# Nanobody substitutions at the surface of an R-spondin Fu-CRD protein

An exposed phenylalanine, set in a strand with arginines and other aromatic residues nearby, marked the site examined here. The target was an R-spondin Fu-CRD domain-containing protein from Otophysi, and the binder was a 113-residue nanobody (VHH). Nothing was measured at the bench: all structures and changes in binding were computed predictions.

Target sequence: MCFHVAEKRPALFQRQSFRQMLQNLFLVQMHWQLLALLYLVCQTLISTFAVRKRSESWRQDCRSCLECSKENGCLRCSERLFLFLNRDGMRHHGSCVHSCPSGHFGLRGKDLNRCMKCKAPECERCFNKDFCTKCKGGYLLFKGKCFKNCPEGTFPQSTDCVEGCVLSMFGLWGEWSPCQHNGLSCGVRWGQQSRTRELSRNTPEETEALCPPQTESSKCRMKIKCPKDKRKNVRREERRKPQKMLKLFGNKTRHPVQRSSAQRRVTSSQ

Starting nanobody: QVQLQESGGGLVQAGGSLRLSCAASGNIRSIKMMGWYRQAPGKEREFVAAISKYGYTYYADSVKGRFTISRDNAKNTVYLQMNSLKPEDTAVYYCASDDNQYWGQGTQVTVSS

The predicted pose of the binder on its target:
């Protein structure tokens, strides 16, 4: 009885194996077709997204633009805007701006308003190509030009050099302040020291208002290690007596290191 | 949002004088400089003169010695005194501020020969 069932198994098994093989091939083909369809859908989605993104970018470049080109962006802006040309290899792309970027100024023409470069590379904003109104960081403005150091007869005040003082009006330099770093006079390799000079006593009062005291700062070398007892006492005393710190620095520091250019006159350039 | 208003333009014979005014209004605290440009028919606008809030003055070479710019900070007004006028000075004169972000509508100056 069991042997007759077993003898039919080989033929039935071949038919089941063949059907299984065909089903597997069909499933593989269906998976291929689904993958191909997904690929096509993905490609069309990528294509439509790329076209949409490019179109939106092109429209953004053409906002407030009277004549626009896909290749060069804006060619002519509306009356109140400025055409800014940005060079890209052998071509340029125009855009319309309400105010010109750093290093540029607006020039209104009859038919075209455009951004023009300030001549000096150290100029951030200018009234025309030759006349700077704001210098880049690290420079001081005097009479439409940018200087690393103020010209003779002028003093730094905020971002500008201001007339009204000459060096011959000042007395001798005072003594250097103690060499310190964050209130410490030891335990650090480098610190800062400062000195001030004021106008001579023979100077008129109205000139004193125009000529703030000068301050000079310098790096100074300190002992690397504090004496054990002195270091501990100095730090504790300075932390607990802020008013004493004011005395220790010429704060009279009515002439601190920053008073030379920034703190005494920091806002008066306004 | 600064508004600039020019006035004082007109017709004058060569060798005559005019005084232009530019009044600033609005948010004027940010203005560091005011000045003048001009545009003759068929030409680009050109720089004429400027004055800083500190009173420093600047002139184009073509007007140096003939034009004087001045500023009244209390009135927020800039003046351009134009002397020894020439037919070449005929233009629309525009007041401008700082990086030329703000401009007036212009005032016509005509110098007849």
């Amino acid at each position: 009885m069991c042997f007759h069932v077993a003898e039919k198994r080989p033929a039935l098994f071949q038919r089941q194996s063949f059907r299984q093989m065909l089903q597997n091939l069909f499933l593989v083909q269906m998976h291929w077709q689904l993958l191909a369809l997904l690929y096509l859908v993905c490609q069309t989605l990528i294509s439509t997204f790329a076209v949409r993104k490019r179109s939106e970018s092109w429209r953004q470049d053409c906002r407030s633009c009277l004549e626009c080109s896909k290749e060069n962006g804006c060619l002519r802006c509306s009356e109140r805007l400025f055409l800014f040309l940005n060079r890209d290899g052998m071509r340029h792309h125009g855009s319309c701006v309400h105010s010109c970027p750093s290093g540029h100024f607006g020039l209104r023409g009859k038919d075209l308003n455009r951004c023009m470069k300030c001549k000096a590379p150290e100029c951030e904003r200018c009234f025309n190509k030759d006349f700077c109104t704001k210098c880049k960081g690290g420079y001081l403005l005097f009479k439409g030009k940018c200087f690393k150091n103020c010209p003779e007869g002028t003093f730094p005040q905020s971002t500008d050099c201001v007339e009204g003082c000459v060096l011959s009006m000042f007395g001798l330099w005072g003594e250097w302040s103690p060499c310190q770093h964050n209130g410490l006079s030891c335990g650090v390799r480098w610190g800062q020291q400062s000195r001030t000079r004021e106008l001579s006593r023979n100077t008129p009062e109205e000139t004193e208002a125009l000529c703030p005291p000068q301050t000079e700062s310098s790096k100074c070398r300190m002992k690397i290690k504090c004496p054990k007892d002195k270091r501990k006492n100095v730090r504790r005393e300075e932390r607990r007596k802020p008013q004493k710190m004011l005395k220790l620095f010429g704060n009279k520091t009515r002439h601190p290191v920053q008073r030379s250019s920034a703190q005494r006159r920091v806002t008066s350039s306004q | 949002q600064v508004q600039l208003q020019e006035s004082g333009g007109g017709l004058v014979q060569a060798g005559g004088s005019l005084r232009l005014s530019c009044a600033a209004s609005g948010n004027i605290r940010s203005i560091k400089m005011m000045g003048w440009y001009r545009q003759a028919p068929g030409k680009e606008r050109e720089f004429v003169a400027a004055i800083s809030k500190y009173g420093y003055t600047y002139y184009a070479d073509s007007v140096k010695g003939r034009f004087t710019i001045s500023r009244d900070n209390a009135k927020n007004t800039v003046y351009l005194q134009m002397n020894s006028l020439k037919p070449e000075d005929t233009a629309v004169y525009y007041c401008a501020s700082d990086d030329n972000q703000y401009w007036g509508q212009g005032t016509q100056v005509t110098v007849s020969s």

Residues were numbered sequentially along each chain, not by an antibody scheme. In the starting model, binder residues Met33, Tyr37, Phe47, Ala50 and Ala96 surrounded that phenylalanine, target Phe127. The binder's CDR2 loop reached target Phe131, Phe142, Lys143 and Asp160, while its framework residues Arg45 and Trp103 lay against target Arg108. Each mutant was made from, and compared with, the best nanobody so far, termed the baseline.

## Lys53Ser

Binder Lys53, in CDR2, only grazed target Gln270 before it was shortened to serine. Predicted affinity fell, and lysine was retained. The serine made no persistent contact, and two interactions disappeared elsewhere: the salt bridge from binder Glu44 to target Arg114, and the packing of binder Tyr56 against target Phe142. The cost may therefore have come indirectly, from a shift in how the nanobody sat.

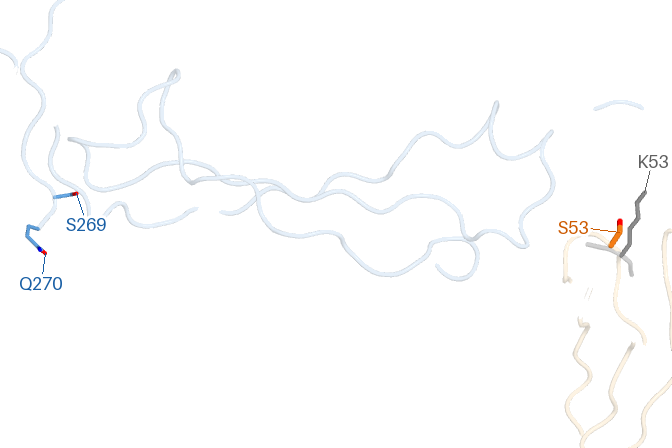
Lys53Ser is shown with target Ser269 and Gln270, with the old side chain in gray, the new one in orange and target residues in blue. These views use one predicted model apiece and draw its polar contacts as dashes; the text follows the consensus of the predictions, so the two can differ.

## Asn100Tyr

Tyrosine replaced binder Asn100, a CDR3 residue that hydrogen-bonded to the target backbone at Gly106 and Phe127. The substitution lowered predicted affinity and was not kept. The mutant could not be placed reliably on the target, leaving its contacts unknown. A bulky ring probably could not reproduce the bonds that a compact amide made so close to the backbone.

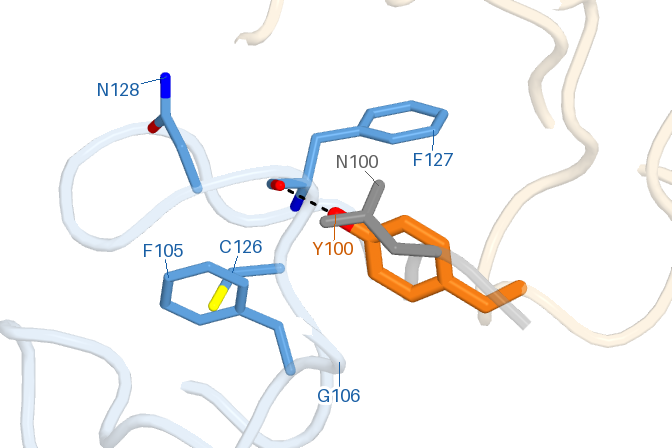
Asn100Tyr is shown with target Phe105, Gly106, Cys126, Phe127 and Asn128.

## Met33His

In CDR1, binder Met33 rested against target Phe127 and Thr133 and was changed to histidine. Predicted affinity held about level, so the baseline stood. Histidine touched the same two residues, although binder Ala96 lost its contact with target Phe127. The position did not appear to need methionine specifically.

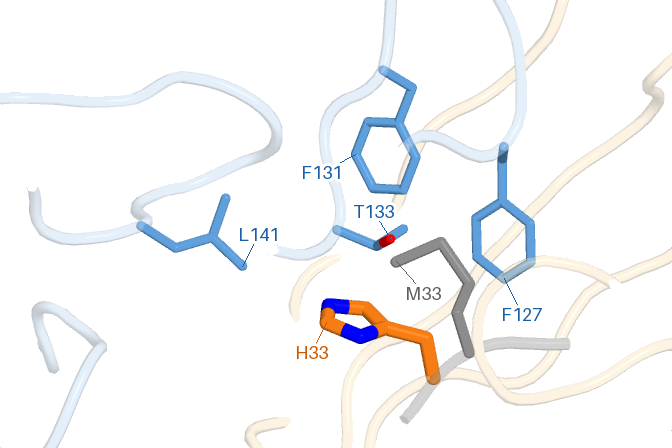
Met33His is shown with target Phe127, Phe131, Thr133 and Leu141.

## Tyr56Trp/Tyr58His

Two CDR2 tyrosines were exchanged together. Binder Tyr56 had lain against target Phe142, Lys143 and Glu163. Binder Tyr58 had contacted target Phe131 and Lys143 and hydrogen-bonded to the target backbone at Lys143 and Gly144.

Predicted affinity rose, and the double mutant became the baseline. The tryptophan covered target Leu141, Phe142 and Lys143, whereas the histidine kept only the contact with target Phe131. The broader indole may have buried enough nonpolar surface to outweigh the lost hydrogen bonds, but neither substitution was tested alone.

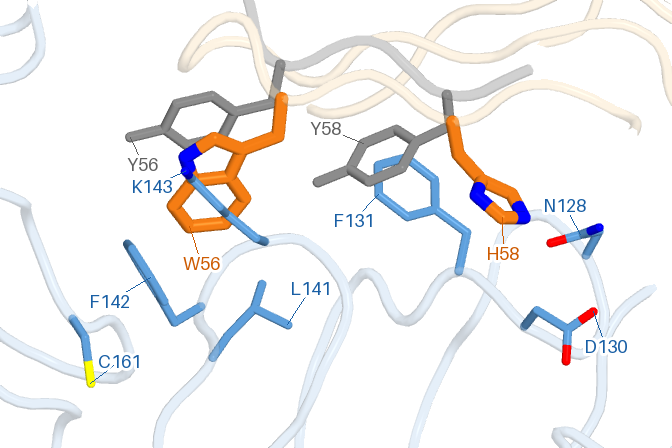
Tyr56Trp/Tyr58His is shown with target residues including Asp130, Phe131, Leu141, Phe142 and Lys143.

## Gly35Lys/Tyr54Phe

Binder Gly35, in CDR1, made marginal contact with target Phe127, while binder Tyr54, in CDR2, touched and hydrogen-bonded to target Asp160. With lysine and phenylalanine in their places, predicted affinity fell sharply, and both were discarded. No dependable binding geometry emerged. Lysine may have forced bulk and charge next to the target's ring, and phenylalanine lacked a hydroxyl to offer the aspartate, but their shares of the loss could not be separated.

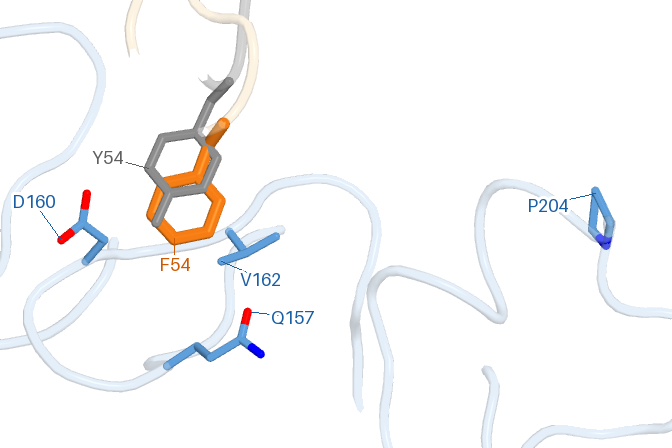
Tyr54Phe is shown with target Gln157, Asp160, Val162 and Pro204.

## Tyr54Arg

Binder Tyr54, still hydrogen-bonded to target Asp160, was next replaced by arginine. This raised predicted affinity, and Tyr54Arg joined Tyr56Trp/Tyr58His in the baseline. The arginine lay against target Asp160 and formed a salt bridge with it, and binder Trp56 gained a contact with the same residue. A positive guanidinium group likely complemented the carboxylate better than a neutral hydroxyl had.

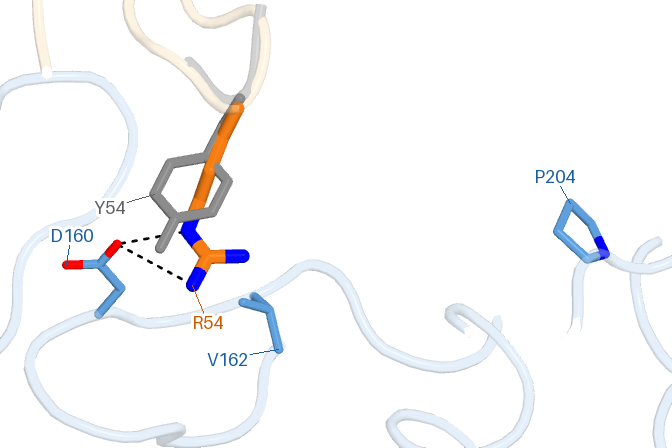
Tyr54Arg is shown with target Asp160, Val162 and Pro204.

## Ala96Trp/Asp98Val

This mutant altered two binder CDR3 residues: Ala96, which sat against target Phe127, and Asp98, which brushed target Cys126 and Phe127. A large fall in predicted affinity followed, leaving the baseline unchanged. The complex was too uncertain for contacts to be assigned. Tryptophan plausibly filled space needed by the target's phenylalanine, although removal of the aspartate could also have contributed.

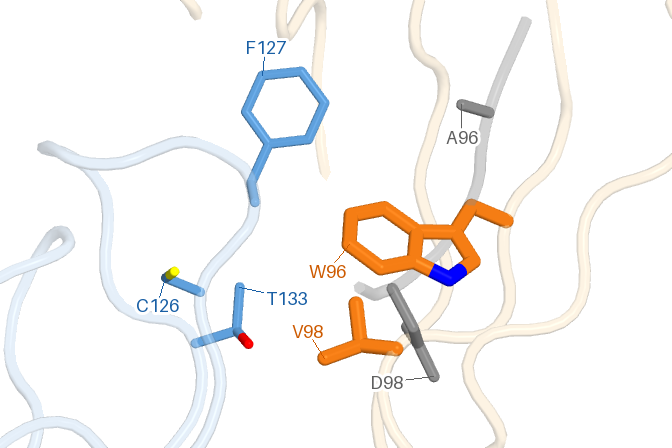
Ala96Trp/Asp98Val is shown with target Cys126, Phe127 and Thr133.

## Met34Leu

Leucine was substituted for binder Met34, a CDR1 residue that scarcely reached target Phe127. Predicted affinity was essentially unchanged, and methionine stayed. Leucine made equally little contact, and the return of the salt bridge between binder Glu44 and target Arg114 brought no evident benefit. This side chain probably faced the nanobody core, where either hydrophobic residue could serve.

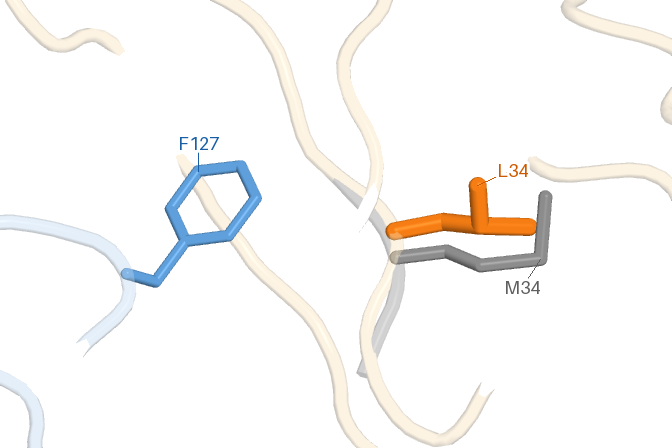
Met34Leu is shown with target Phe127.

## Gln101Gly

Binder Gln101, in CDR3, lightly touched target Ser99 and Arg108 before glycine removed its side chain. There was no appreciable change in predicted affinity, and the substitution was not adopted. Glycine had no lasting contact with the target, suggesting that the glutamine side chain had contributed little.

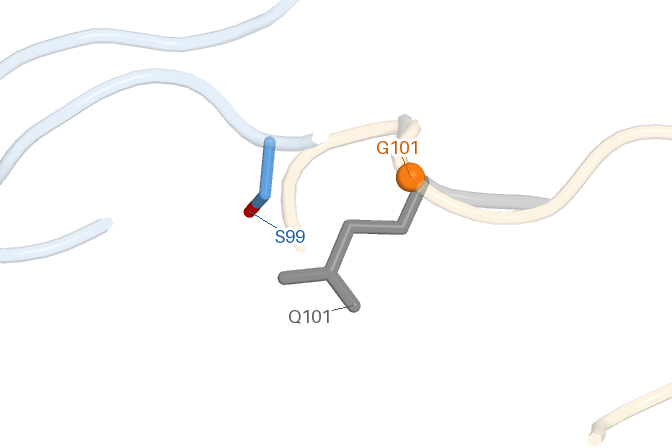
Gln101Gly is shown with target Ser99.

## Ala50Leu

Binder Ala50, in CDR2, was tucked against target Phe127 and Phe131. When it was enlarged to leucine, predicted affinity fell steeply, so alanine remained. Leucine still met both rings, but binder Phe47 lost contact with target Asn128, and binder Trp56 with target Leu141 and Asp160. The larger side chain seemed to wedge the surfaces apart, even though its hydrophobic character suited its neighbours.

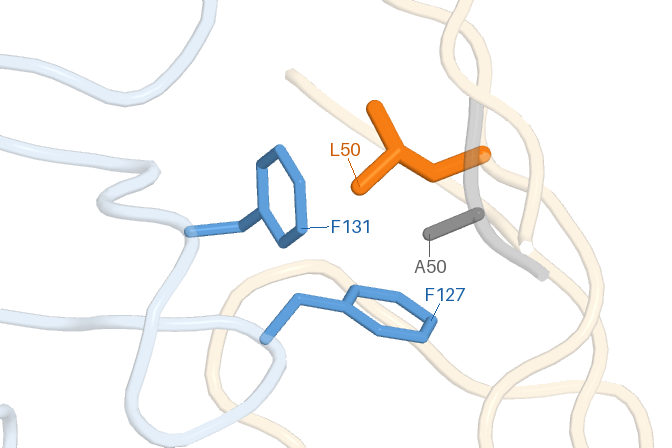
Ala50Leu is shown with target Phe127 and Phe131.

## Gly35Tyr

Tyrosine was introduced alone at binder Gly35, on the edge of contact with target Phe127. Predicted affinity fell by a wide margin, and the baseline kept its glycine. The mutant had no trustworthy placement on the target. A likely explanation was that the absence of a side chain here left a hollow for the target's ring, which tyrosine would have occupied.

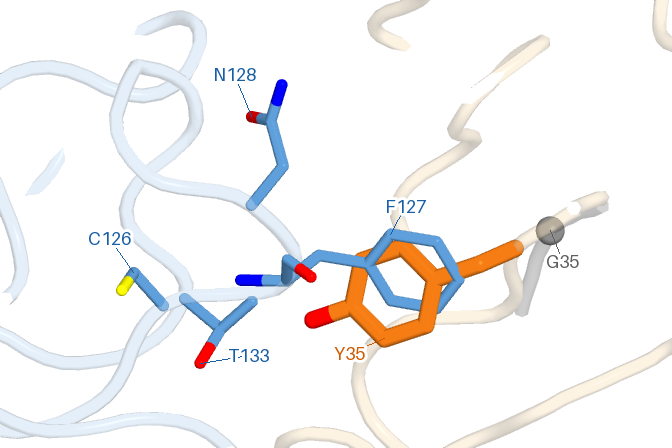
Gly35Tyr, overlaid on the earlier design's pose, is shown with target Cys126, Phe127, Asn128 and Thr133.

## Met33Ala

Binder Met33, which in this baseline contacted target Phe127, Phe131 and Thr133, was trimmed to alanine. Predicted affinity rose, and the substitution was carried forward. Alanine touched only target Thr133, but new contacts appeared around it. Binder Ser30 made a backbone hydrogen bond to target Arg125, binder Lys32 met target Lys134, and binder Trp56 reached target Phe131. Removing bulk may have let CDR1 settle closer, which would also fit the lack of gain from histidine, a residue near methionine in size.

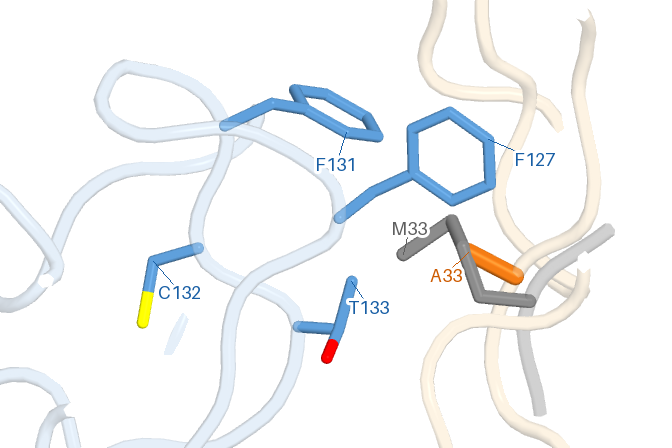
Met33Ala is shown with target Phe127, Phe131, Cys132 and Thr133.

## Asp99Leu

Leucine replaced binder Asp99 in CDR3. The aspartate had formed a salt bridge with target Arg125 in the starting design, but now only skimmed that residue and target Ser99. Predicted affinity stayed about the same, and the baseline was retained. Leucine lay along target Arg125, and binder Asn100 gained a contact with target Phe82. The added packing may simply have offset a lost charge attraction.

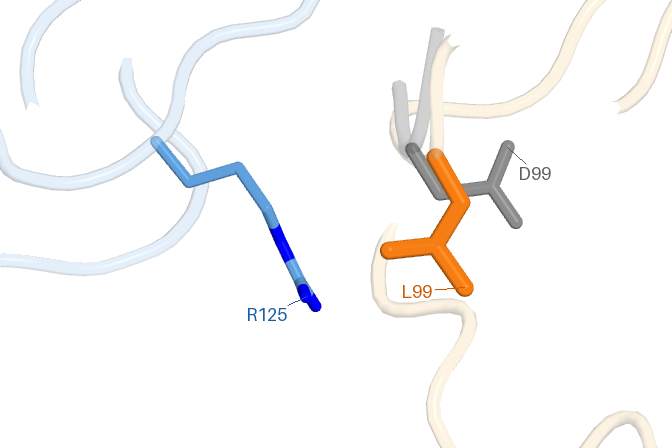
Asp99Leu is shown with target Arg125.

## Ser97Thr

Binder Ser97, a CDR3 residue in glancing contact with target Phe127, was changed to threonine. The mutant roughly matched the baseline in predicted affinity and was set aside. Threonine's contact was just as faint, so its extra methyl group apparently neither filled a gap nor caused a clash.

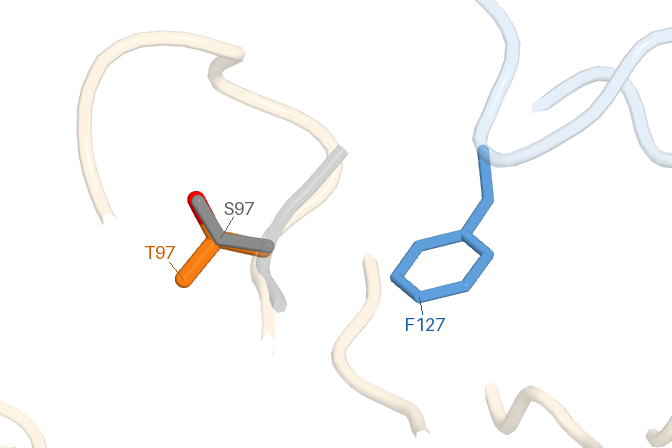
Ser97Thr is shown with target Phe127.

## Gly35Ser/Asp99Thr

Small hydroxyl-bearing residues replaced binder Gly35, which bordered target Phe127, and binder Asp99, which lay loosely by target Ser99 and Arg125. Predicted affinity fell heavily, and neither was kept. The modelled complex was too doubtful to interpret. Because binder position 99 had tolerated leucine, and every mutant lacking Gly35 had fared badly, serine was the likelier cause, though it was not tested in isolation.

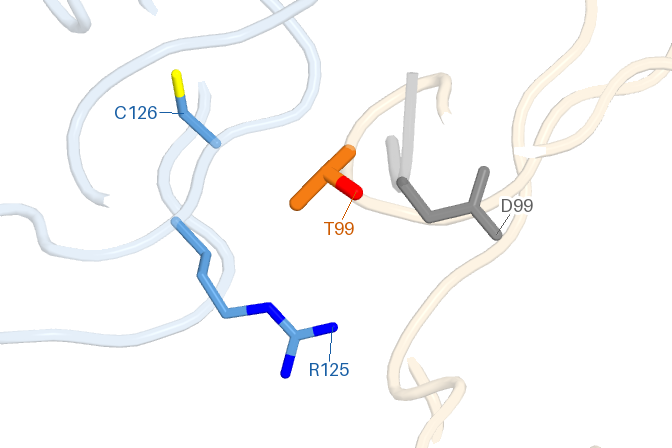
Asp99Thr is shown with target Arg125 and Cys126.

## Met33Ala/Tyr54Arg/Tyr56Trp/Tyr58His

The best design combined these four substitutions. Its predicted affinity was far above that of the starting nanobody, and its interface was modelled with confidence.

Final nanobody: QVQLQESGGGLVQAGGSLRLSCAASGNIRSIKAMGWYRQAPGKEREFVAAISKRGWTHYADSVKGRFTISRDNAKNTVYLQMNSLKPEDTAVYYCASDDNQYWGQGTQVTVSS

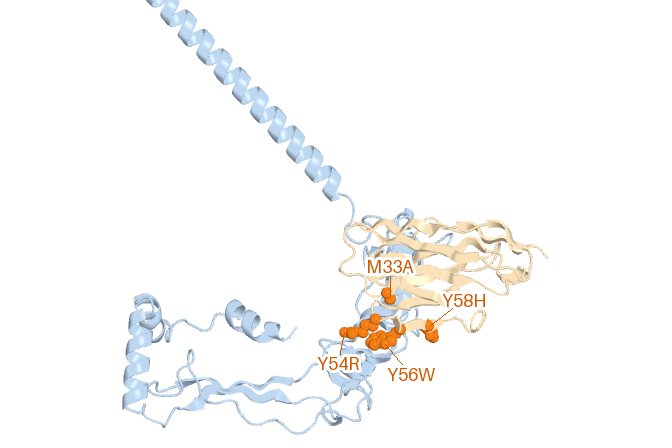
The whole final complex is shown with the target in pale blue, the binder in pale orange and the side chains that differ from the start as orange spheres.

The predictions favored a binder that enclosed target Phe127 while leaving it room. Aromatic binder residues Tyr37 and Phe47 lay against it, with Tyr37 also bonding to its backbone, and the small Gly35, Ala50 and Ala96 appeared to provide the space. Nearby, alanine was preferred at binder position 33. In the final model, binder Asp98 formed a salt bridge with target Arg125 and a hydrogen bond with target Thr133, while binder Arg45 and Trp103 held target Arg108.

In CDR2, the predictions favored a positive side chain at binder position 54, opposite target Asp160. They also favored tryptophan at 56, spread over target Phe131, Leu141, Phe142 and Lys143, in combination with histidine at 58. Binder positions 34, 97, 99 and 101 each tolerated a substitution without predicted gain. The changes to avoid were serine in place of binder Lys53, a large ring in place of binder Asn100 and, above all, added bulk facing target Phe127 at binder positions 35, 50 and probably 96.